Biochemist: The target is a response regulator from Deinococcus, or possibly one domain of it: MGVPLRLLAIDDNPVDLELTELVFQQLHVPVQVSTFESGEDALLALRAPHAALPDVILLDLNMPRMPGLEVLRTLKADPALRHIPVVILSTSRHPTDVEQAYALQASGYLQKQVSFPDFEQQASAFATYWLAQLQPHSPPSWQQPRWDV

The starting minibinder is: PSAIDRYQELQERLLELFRSGDGDPEEFKALLSEFADIAKGSSDEEREYLGYDFNSARALFEAFLARQQ

A model of the two together, with the target as the first chain:
């Protein structure tokens, strides 16, 4: 068996987190999902002694208490965490939001899907791409194409 | 109570129903109707957030129905 992809999902909507856990479970792919309802709790966990760092973070931008761009900025300012790819998940693909996310060094930007079947397809493509990045011959993250949908 | 607080309560009820594994589809539909009613009484800013959250609740219902197959 290959090493599972460690996915950390940050979203203040608990229904979205449930859907995220469910979809990767149903795909029968080797993805381990951890979830947090706030950026603050996620950062606390990531900075804990001996924390097992995720391979990729899926970050919702639309969090009213601590905006997702603030979480992204904080992650990329931390020398211990900034290497972790962050993929933004948002209801909007407004050009300004997309530009800000990539200026803060997001690795991808996904639009939230409105139906479960569409979300399954998006999750399948996500898992396929990020699992491939775990291979020994995968290119370094700085050479990877931007993950746009 | 604010529209956001009531909405969060409904999200908790939806999750409880979904996680029970044997929930009644008609109860789920009633909760979705309550989501829609809250959105109708909300400000434009609140409706933007609640509109997306309604899509998430509907997606959870689709997953609930698929699981019962």

Structural biologist: The structures here are predicted, and every verdict on binding is computed from them, not measured.

Biochemist: What do L15E, F18Y, Y52L and R58L together do to target engagement?

Structural biologist: Engagement is predicted to be far weaker, with no reliable placement of the binder. In the starting design, helix 1 rests L15 against the target's P14, V15 and E18, and F18 against its E18 and L22. On helix 3, Y52 meets target T91 and R58 grazes target V114. Glutamate at 15 would bring a negative charge to greasy side chains and another acid, a plausible culprit, though the four substitutions can't be separated.

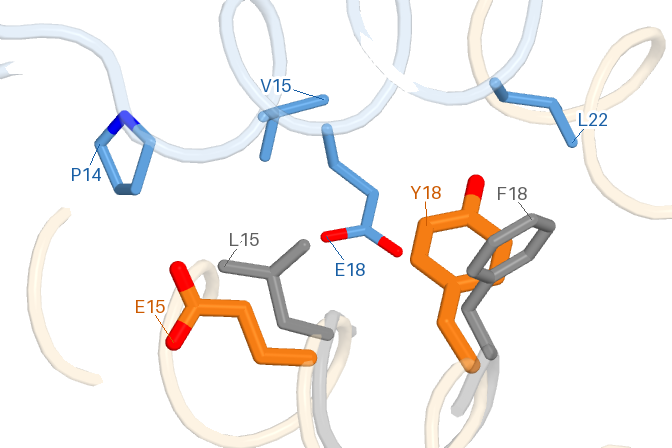
L15E and F18Y overlaid on the earlier pose near target P14, V15, E18 and L22, with old side chains grey, new ones orange and target residues blue. The close-ups each come from a single predicted structure, whose polar contacts are dashed; some don't hold up in repeat predictions, and the text doesn't count them.

Biochemist: Does D53Q favour or disfavour binding?

Structural biologist: It is predicted to do neither. On helix 3, D53 hydrogen-bonds to target N13, and glutamine keeps that bond while adding some packing against it. The negative charge seems dispensable. The starting design remains the incumbent.

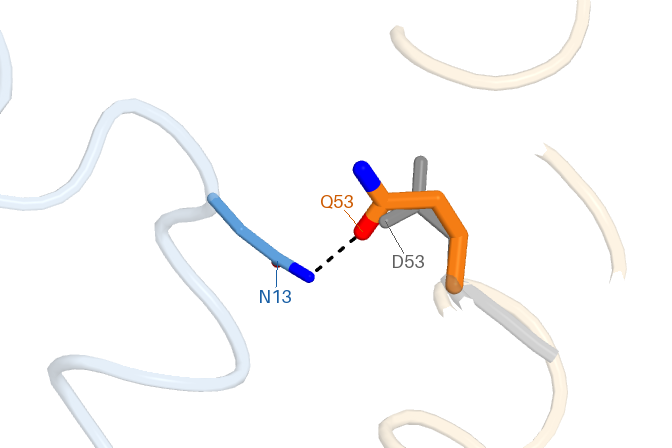
D53Q beside target N13.

Biochemist: Do R19I, Y49M, D53L and S56W make a better or a worse binder?

Structural biologist: A far worse one, by prediction, and no convincing complex emerges. Y49 only brushes target N62, but the others hold polar links: R19 a salt bridge to target E18, D53 a hydrogen bond to N13, and S56 one to D16. The replacements can't reproduce those links, and tryptophan is a lot of bulk to fit where serine sat.

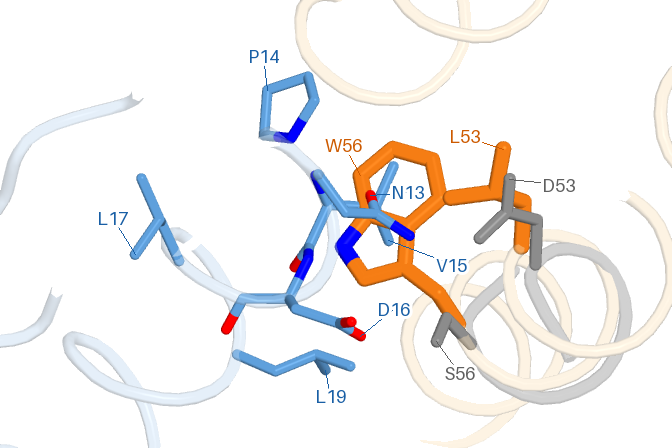
S56W and D53L overlaid on the earlier pose near target N13, V15, D16 and L19.

Biochemist: Would A59N with L60S tighten or loosen the grip?

Structural biologist: Loosen it greatly, the model suggests, leaving the binding mode uncertain. On helix 3, A59 lies against the target's L19 and F116, and L60 against its V15 and L19. Two polar side chains probably cover this hydrophobic patch poorly, though either substitution could be responsible.

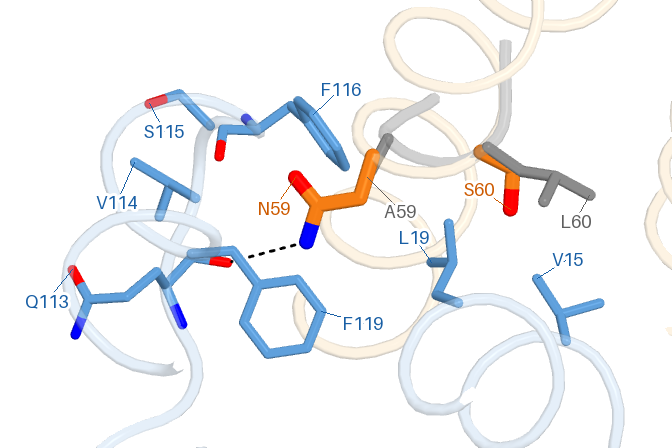
A59N and L60S near target V15, L19 and F116.

Biochemist: How does engagement respond to A59R with L60E?

Structural biologist: It is probably much weaker, again without a dependable pose. Charges now face the target's V15, L19 and F116, and burying them would cost their hydration. Both pairs remove L60, so neither tells us what position 59 tolerates alone.

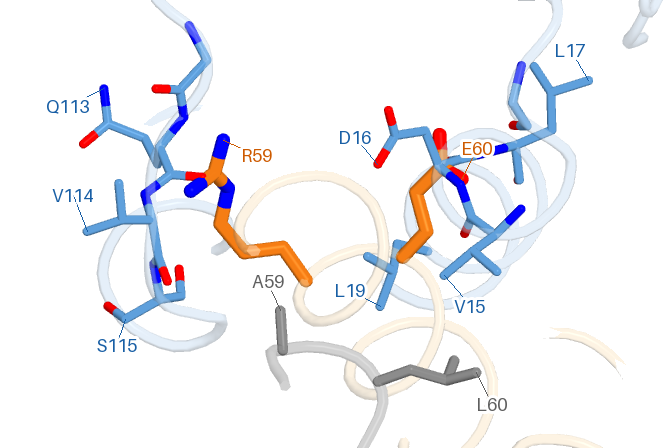
A59R and L60E overlaid on the earlier pose near target V15, D16 and L19.

Biochemist: Is E62N favourable or unfavourable for binding?

Structural biologist: Unfavourable in the prediction, and the docking becomes uncertain. E62, on helix 3, hydrogen-bonds to the backbone of target F116. Asparagine is shorter and uncharged, so it may fail to reach or bond more weakly.

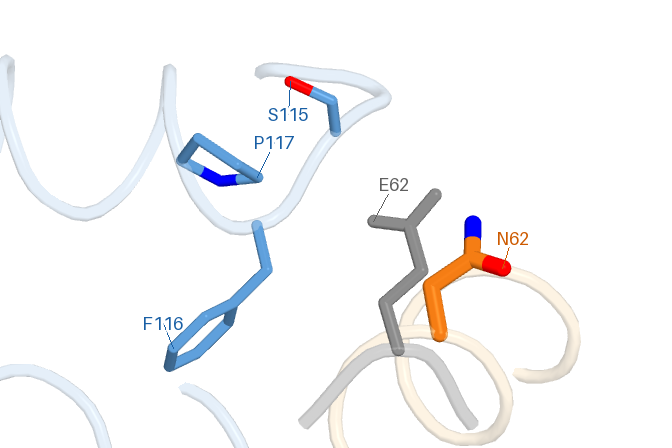
E62N near target S115, F116 and P117.

Biochemist: Is the binder better or worse with S56I?

Structural biologist: Much worse, as modelled, with no trustworthy placement. The binder's S56 offers a hydroxyl to target D16. Isoleucine removes it and sets a branched hydrocarbon beside the carboxylate, so lost bonding and crowding could both contribute.

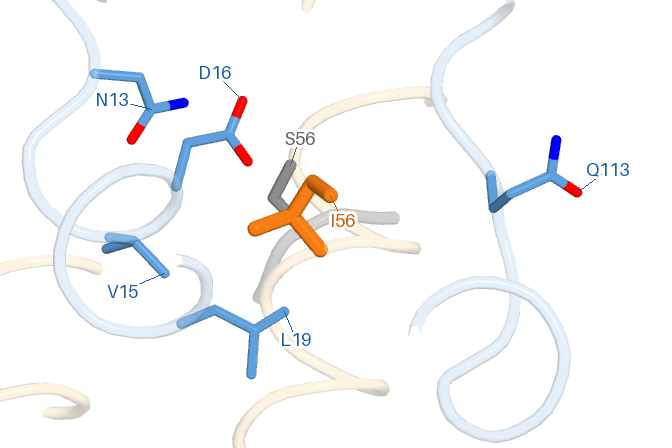
S56I near target N13, V15 and D16.

Biochemist: Would R19I alone tighten or loosen the hold?

Structural biologist: It is expected to loosen it sharply, and the model can't settle on a complex. The binder's R19 both lies along target E18 and pairs with its charge. Isoleucine has neither the reach nor the charge, which suggests this salt bridge is an anchor.

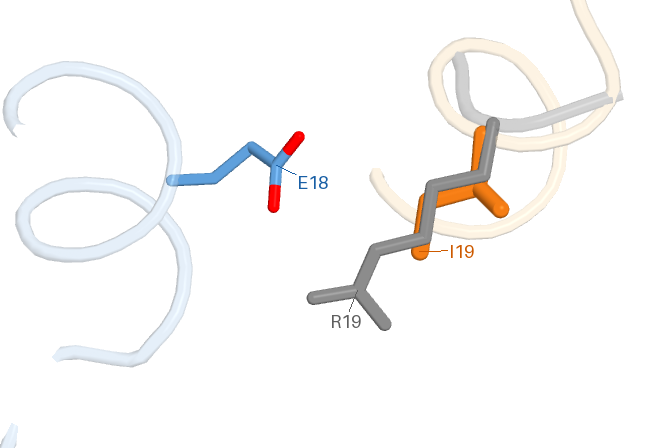
R19I beside target E18.

Biochemist: What follows for engagement from S56T?

Structural biologist: Probably far weaker engagement, with no credible pose. Threonine retains a hydroxyl that could in principle bond to target D16, yet it fares badly, as isoleucine does. Both branch at the beta carbon, which can crowd a snug site and suits a helix poorly. I infer that this position needs smallness as well as polarity.

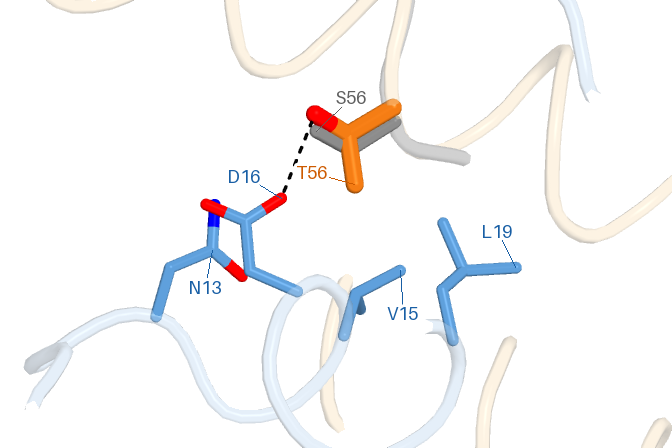
S56T near target N13, V15, D16 and L19.

Biochemist: Does L65Q work for or against binding?

Structural biologist: For it, according to the prediction, and this candidate becomes the incumbent. Position 65 is on helix 3, but neither side chain keeps contact with the target. Elsewhere, the binder's Y52 gains hydrogen bonds to target D16 and K112. The contacts don't explain how the substitution brings that about.

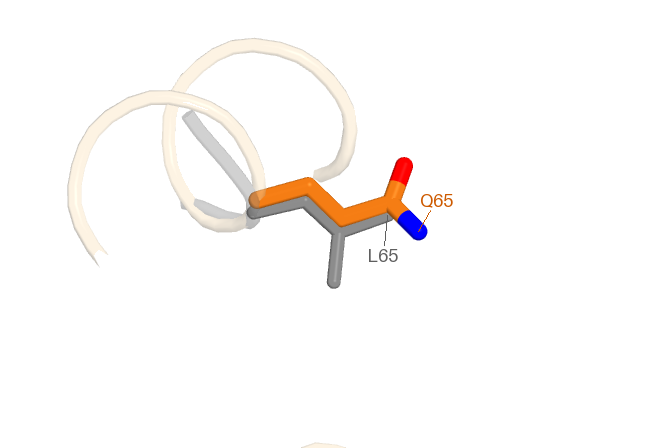
L65Q, with no target residue near enough to draw.

Biochemist: Does A57S leave us with a better or a worse binder?

Structural biologist: A worse one, as computed. Alanine and serine alike just skim target V15 from helix 3, but the binder's Y52 loses its bond to target D16. Serine supports helices less well, so a small structural shift is possible.

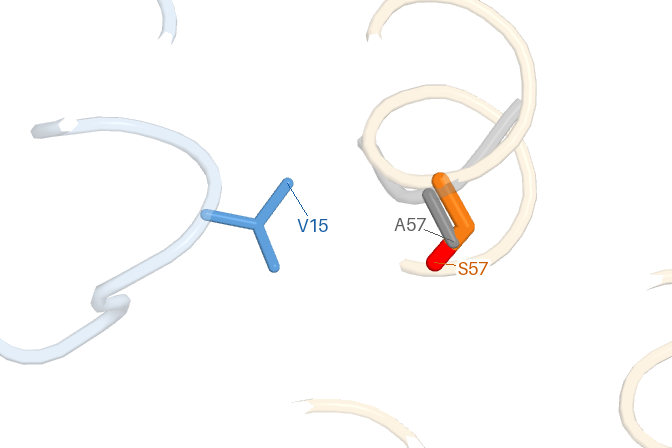
A57S beside target V15.

Biochemist: Would Y7M, Y52D, D53Q and N55A together tighten or loosen the grip?

Structural biologist: Tighten it, the prediction says, and all four pass into the new incumbent. D52 gives up tyrosine's bonds to target D16 and K112, but stays against T91 and now hydrogen-bonds to it. Q53 bonds to and leans on target N13. Position 55 grazes target V114 before and after, while position 7, on helix 1, has no lasting contact. The binder's Y49 and S56 also gain hydrogen bonds, to target D12 and N13 respectively. This richer polar network may explain the gain, but no single substitution earns the credit, and D53Q alone was neutral earlier.

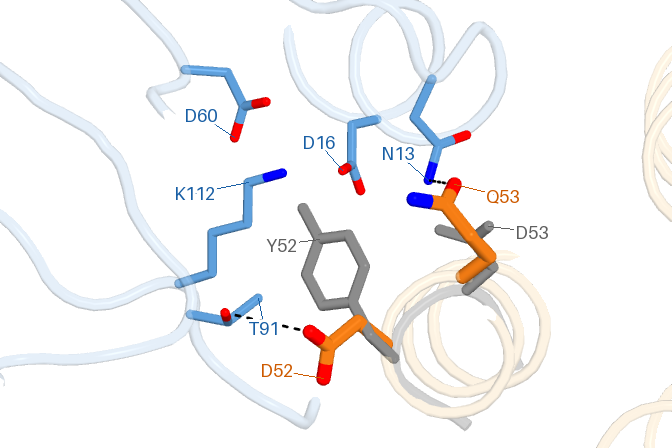
Y52D and D53Q near target N13, D16, T91 and K112.

Biochemist: What is the consequence of L15Y, F18K, R19E and E62S for engagement?

Structural biologist: Probably much weaker engagement, and the binder has no well-defined position. L15 and F18 supply helix 1's nonpolar contact around target P14, V15 and E18, and both change character. R19E turns attraction to target E18 into likely repulsion. Serine at 62 is probably too short to touch target S115 and bond to the F116 backbone as glutamate does. Any of these could matter.

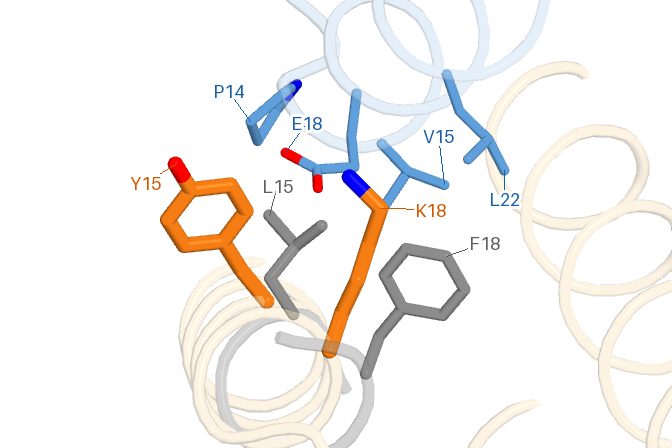
L15Y and F18K overlaid on the earlier pose near target P14, V15, E18 and L22.

Biochemist: Do L15M, A55L, S56T and L60A favour or disfavour binding?

Structural biologist: They strongly disfavour it in the model, which finds no reliable arrangement. S56 now bonds to target N13 and D16 and touches V15, and threonine there has already fared badly alone. L60A shortens the side chain covering target V15 and L19. That leaves us unable to judge methionine at 15, against target P14, V15 and E18, or leucine at 55, near target V114.

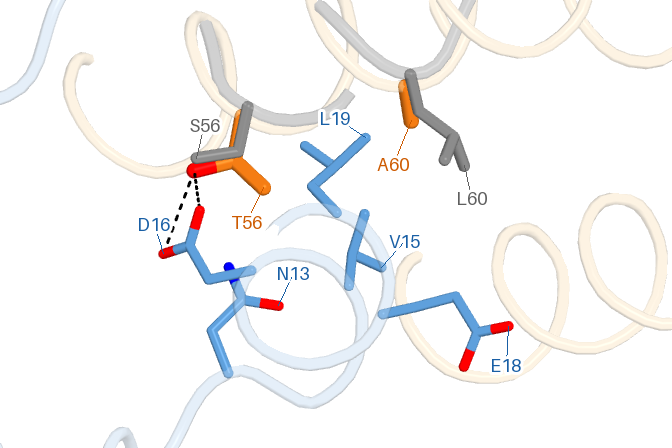
S56T and L60A near target N13, V15, D16 and L19.

Biochemist: Do Q8R and I38V give a better or a worse binder?

Structural biologist: A better one, by prediction, and it takes over as the incumbent. Q8, on helix 1, has no persistent contact, whereas arginine forms a salt bridge with target D12 and a hydrogen bond to its backbone. The binder's Q11 also picks up contact with target P14. Position 38, on helix 2, stays out of the interface. Arginine is the likelier contributor, though the two arrive together.

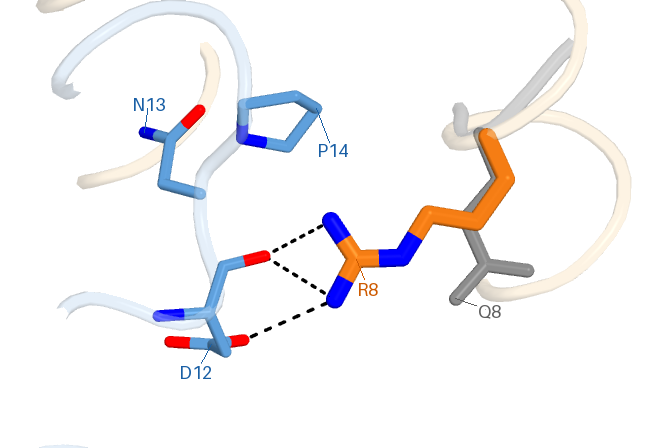
Q8R near target D12, N13 and P14.

Biochemist: Would the hold be tighter or looser with R19M and Y49R?

Structural biologist: Far looser, as predicted, with no dependable complex. Methionine can't keep R19's salt bridge to target E18. Y49 hydrogen-bonds to target D12 and lays its ring against D12 and P64. Arginine might pair with that acid, but any benefit is hidden by the combined loss.

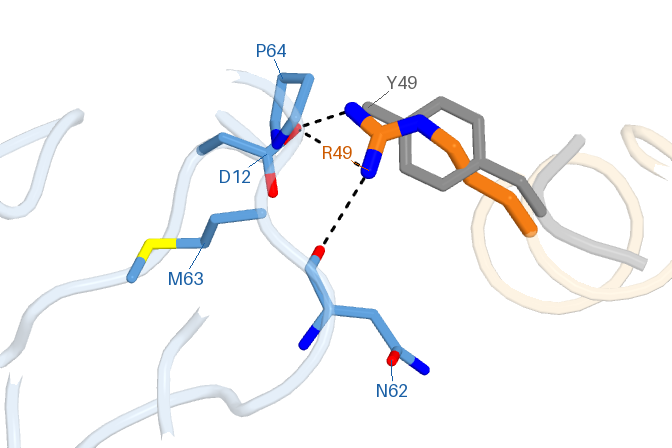
Y49R near target D12, N62 and P64.

Biochemist: How do L15F, R19Q, Y49H and D52K affect engagement?

Structural biologist: It is probably far weaker, and the pose is unresolved. R19Q removes the charge facing target E18, a feature of every unsuccessful replacement there. Phenylalanine adds bulk against target P14 and V15, histidine lacks the hydroxyl tyrosine can offer target D12, and lysine replaces the aspartate bonded to target T91 with the opposite charge. Their separate costs are unknown.

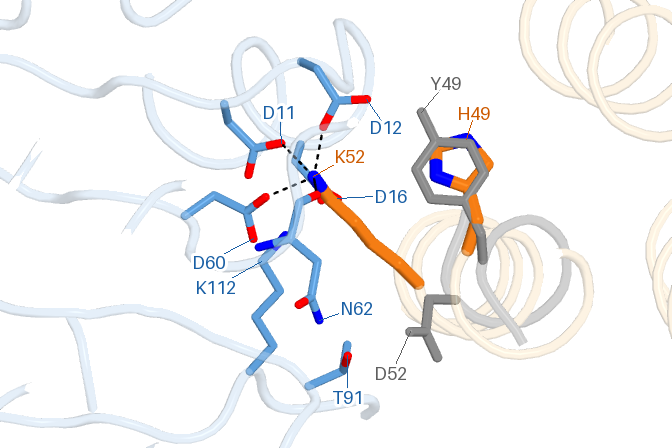
D52K and Y49H near target D12, N62, T91 and K112.

Biochemist: Does A59K help or hinder binding?

Structural biologist: It is predicted to help, giving a new incumbent. By now, the binder's A59 only skims target L19, V114 and F116. Lysine lies against target L19, S115, F116 and F119, and hydrogen-bonds to the backbone of Q113. Its hydrocarbon stem apparently fills the hydrophobic space while its amine finds a polar partner. The earlier losses with asparagine and arginine here may therefore owe much to the accompanying removal of L60.

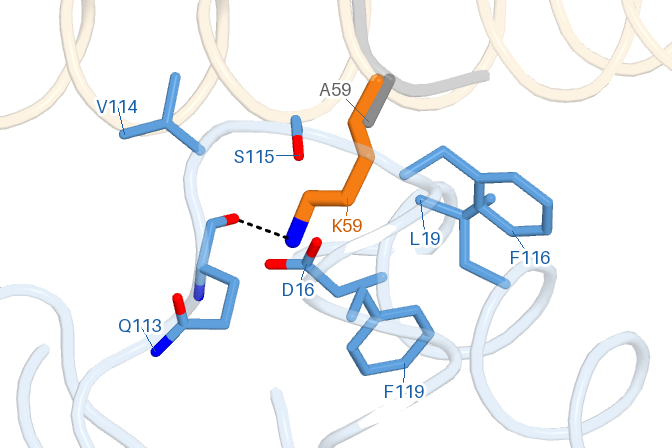
A59K near target L19, Q113, S115, F116 and F119.

Biochemist: Is the binder better or worse for R8E?

Structural biologist: Far worse, as computed, and it adopts a different pose. R8's salt bridge and backbone bond to target D12 disappear, and glutamate makes no stable contact. Glutamine was tolerated here without any contact, so repulsion from D12 probably adds to the loss.

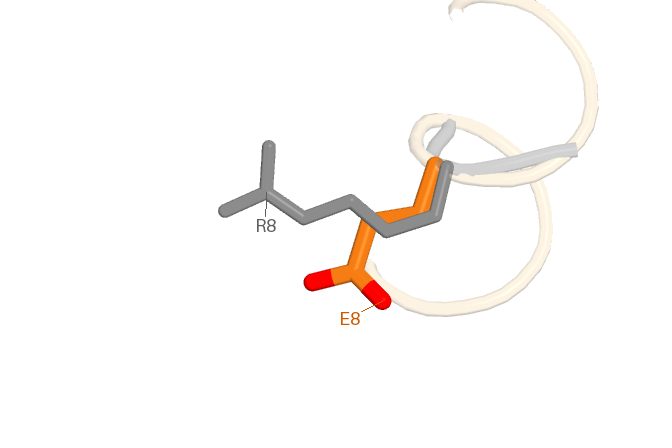
R8E, with the previous binder overlaid on the new pose and no target residue near enough to draw.

Biochemist: Which design comes out best overall?

Structural biologist: The incumbent carrying Y7M, Q8R, I38V, Y52D, D53Q, N55A, A59K and L65Q. It is predicted to bind far better than the starting design, with a confidently modelled interface: PSAIDRMRELQERLLELFRSGDGDPEEFKALLSEFADVAKGSSDEEREYLGDQFASARKLFEAFQARQQ

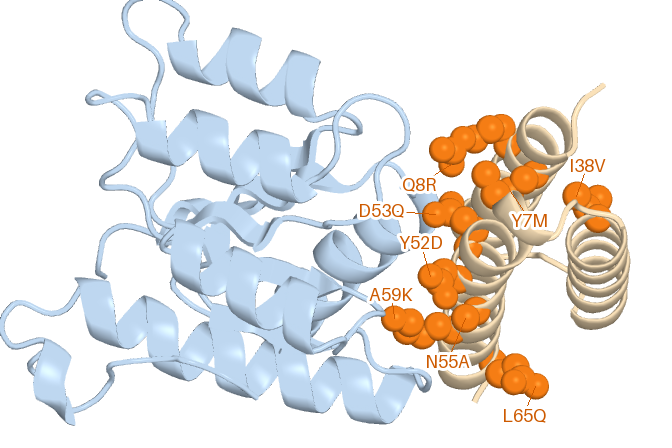
The final complex, with the target pale blue, the binder pale orange and side chains that differ from the start as orange spheres.

Biochemist: So what does this target want from a binder?

Structural biologist: On helix 1, the predictions favour arginines at 8 and 19, facing the target's acidic D12 and E18. Between them, Q11 bonds to target N13, while L15 and F18 provide nonpolar cover across target P14, V15, E18 and L22. Those two were only replaced in combinations, so their exact requirements are less certain.

On helix 3, they favour a small, unbranched serine at 56 for target N13 and D16, with Y49, D52 and Q53 meeting target D12, T91 and N13 respectively. L60 and A63 offer hydrophobic surface to target V15, L19 and F116. Lysine at 59 combines packing with a bond to the target's Q113 backbone, and glutamate at 62 reaches its F116 backbone. Glutamine at 65 is preferred to leucine without a direct contact.

The predictions argue against an acid at 8, losing the positive charge at 19, branching or bulk at 56, serine at 57 and shortening the side chain at 62. With less certainty, they also discourage small or polar replacements for L60.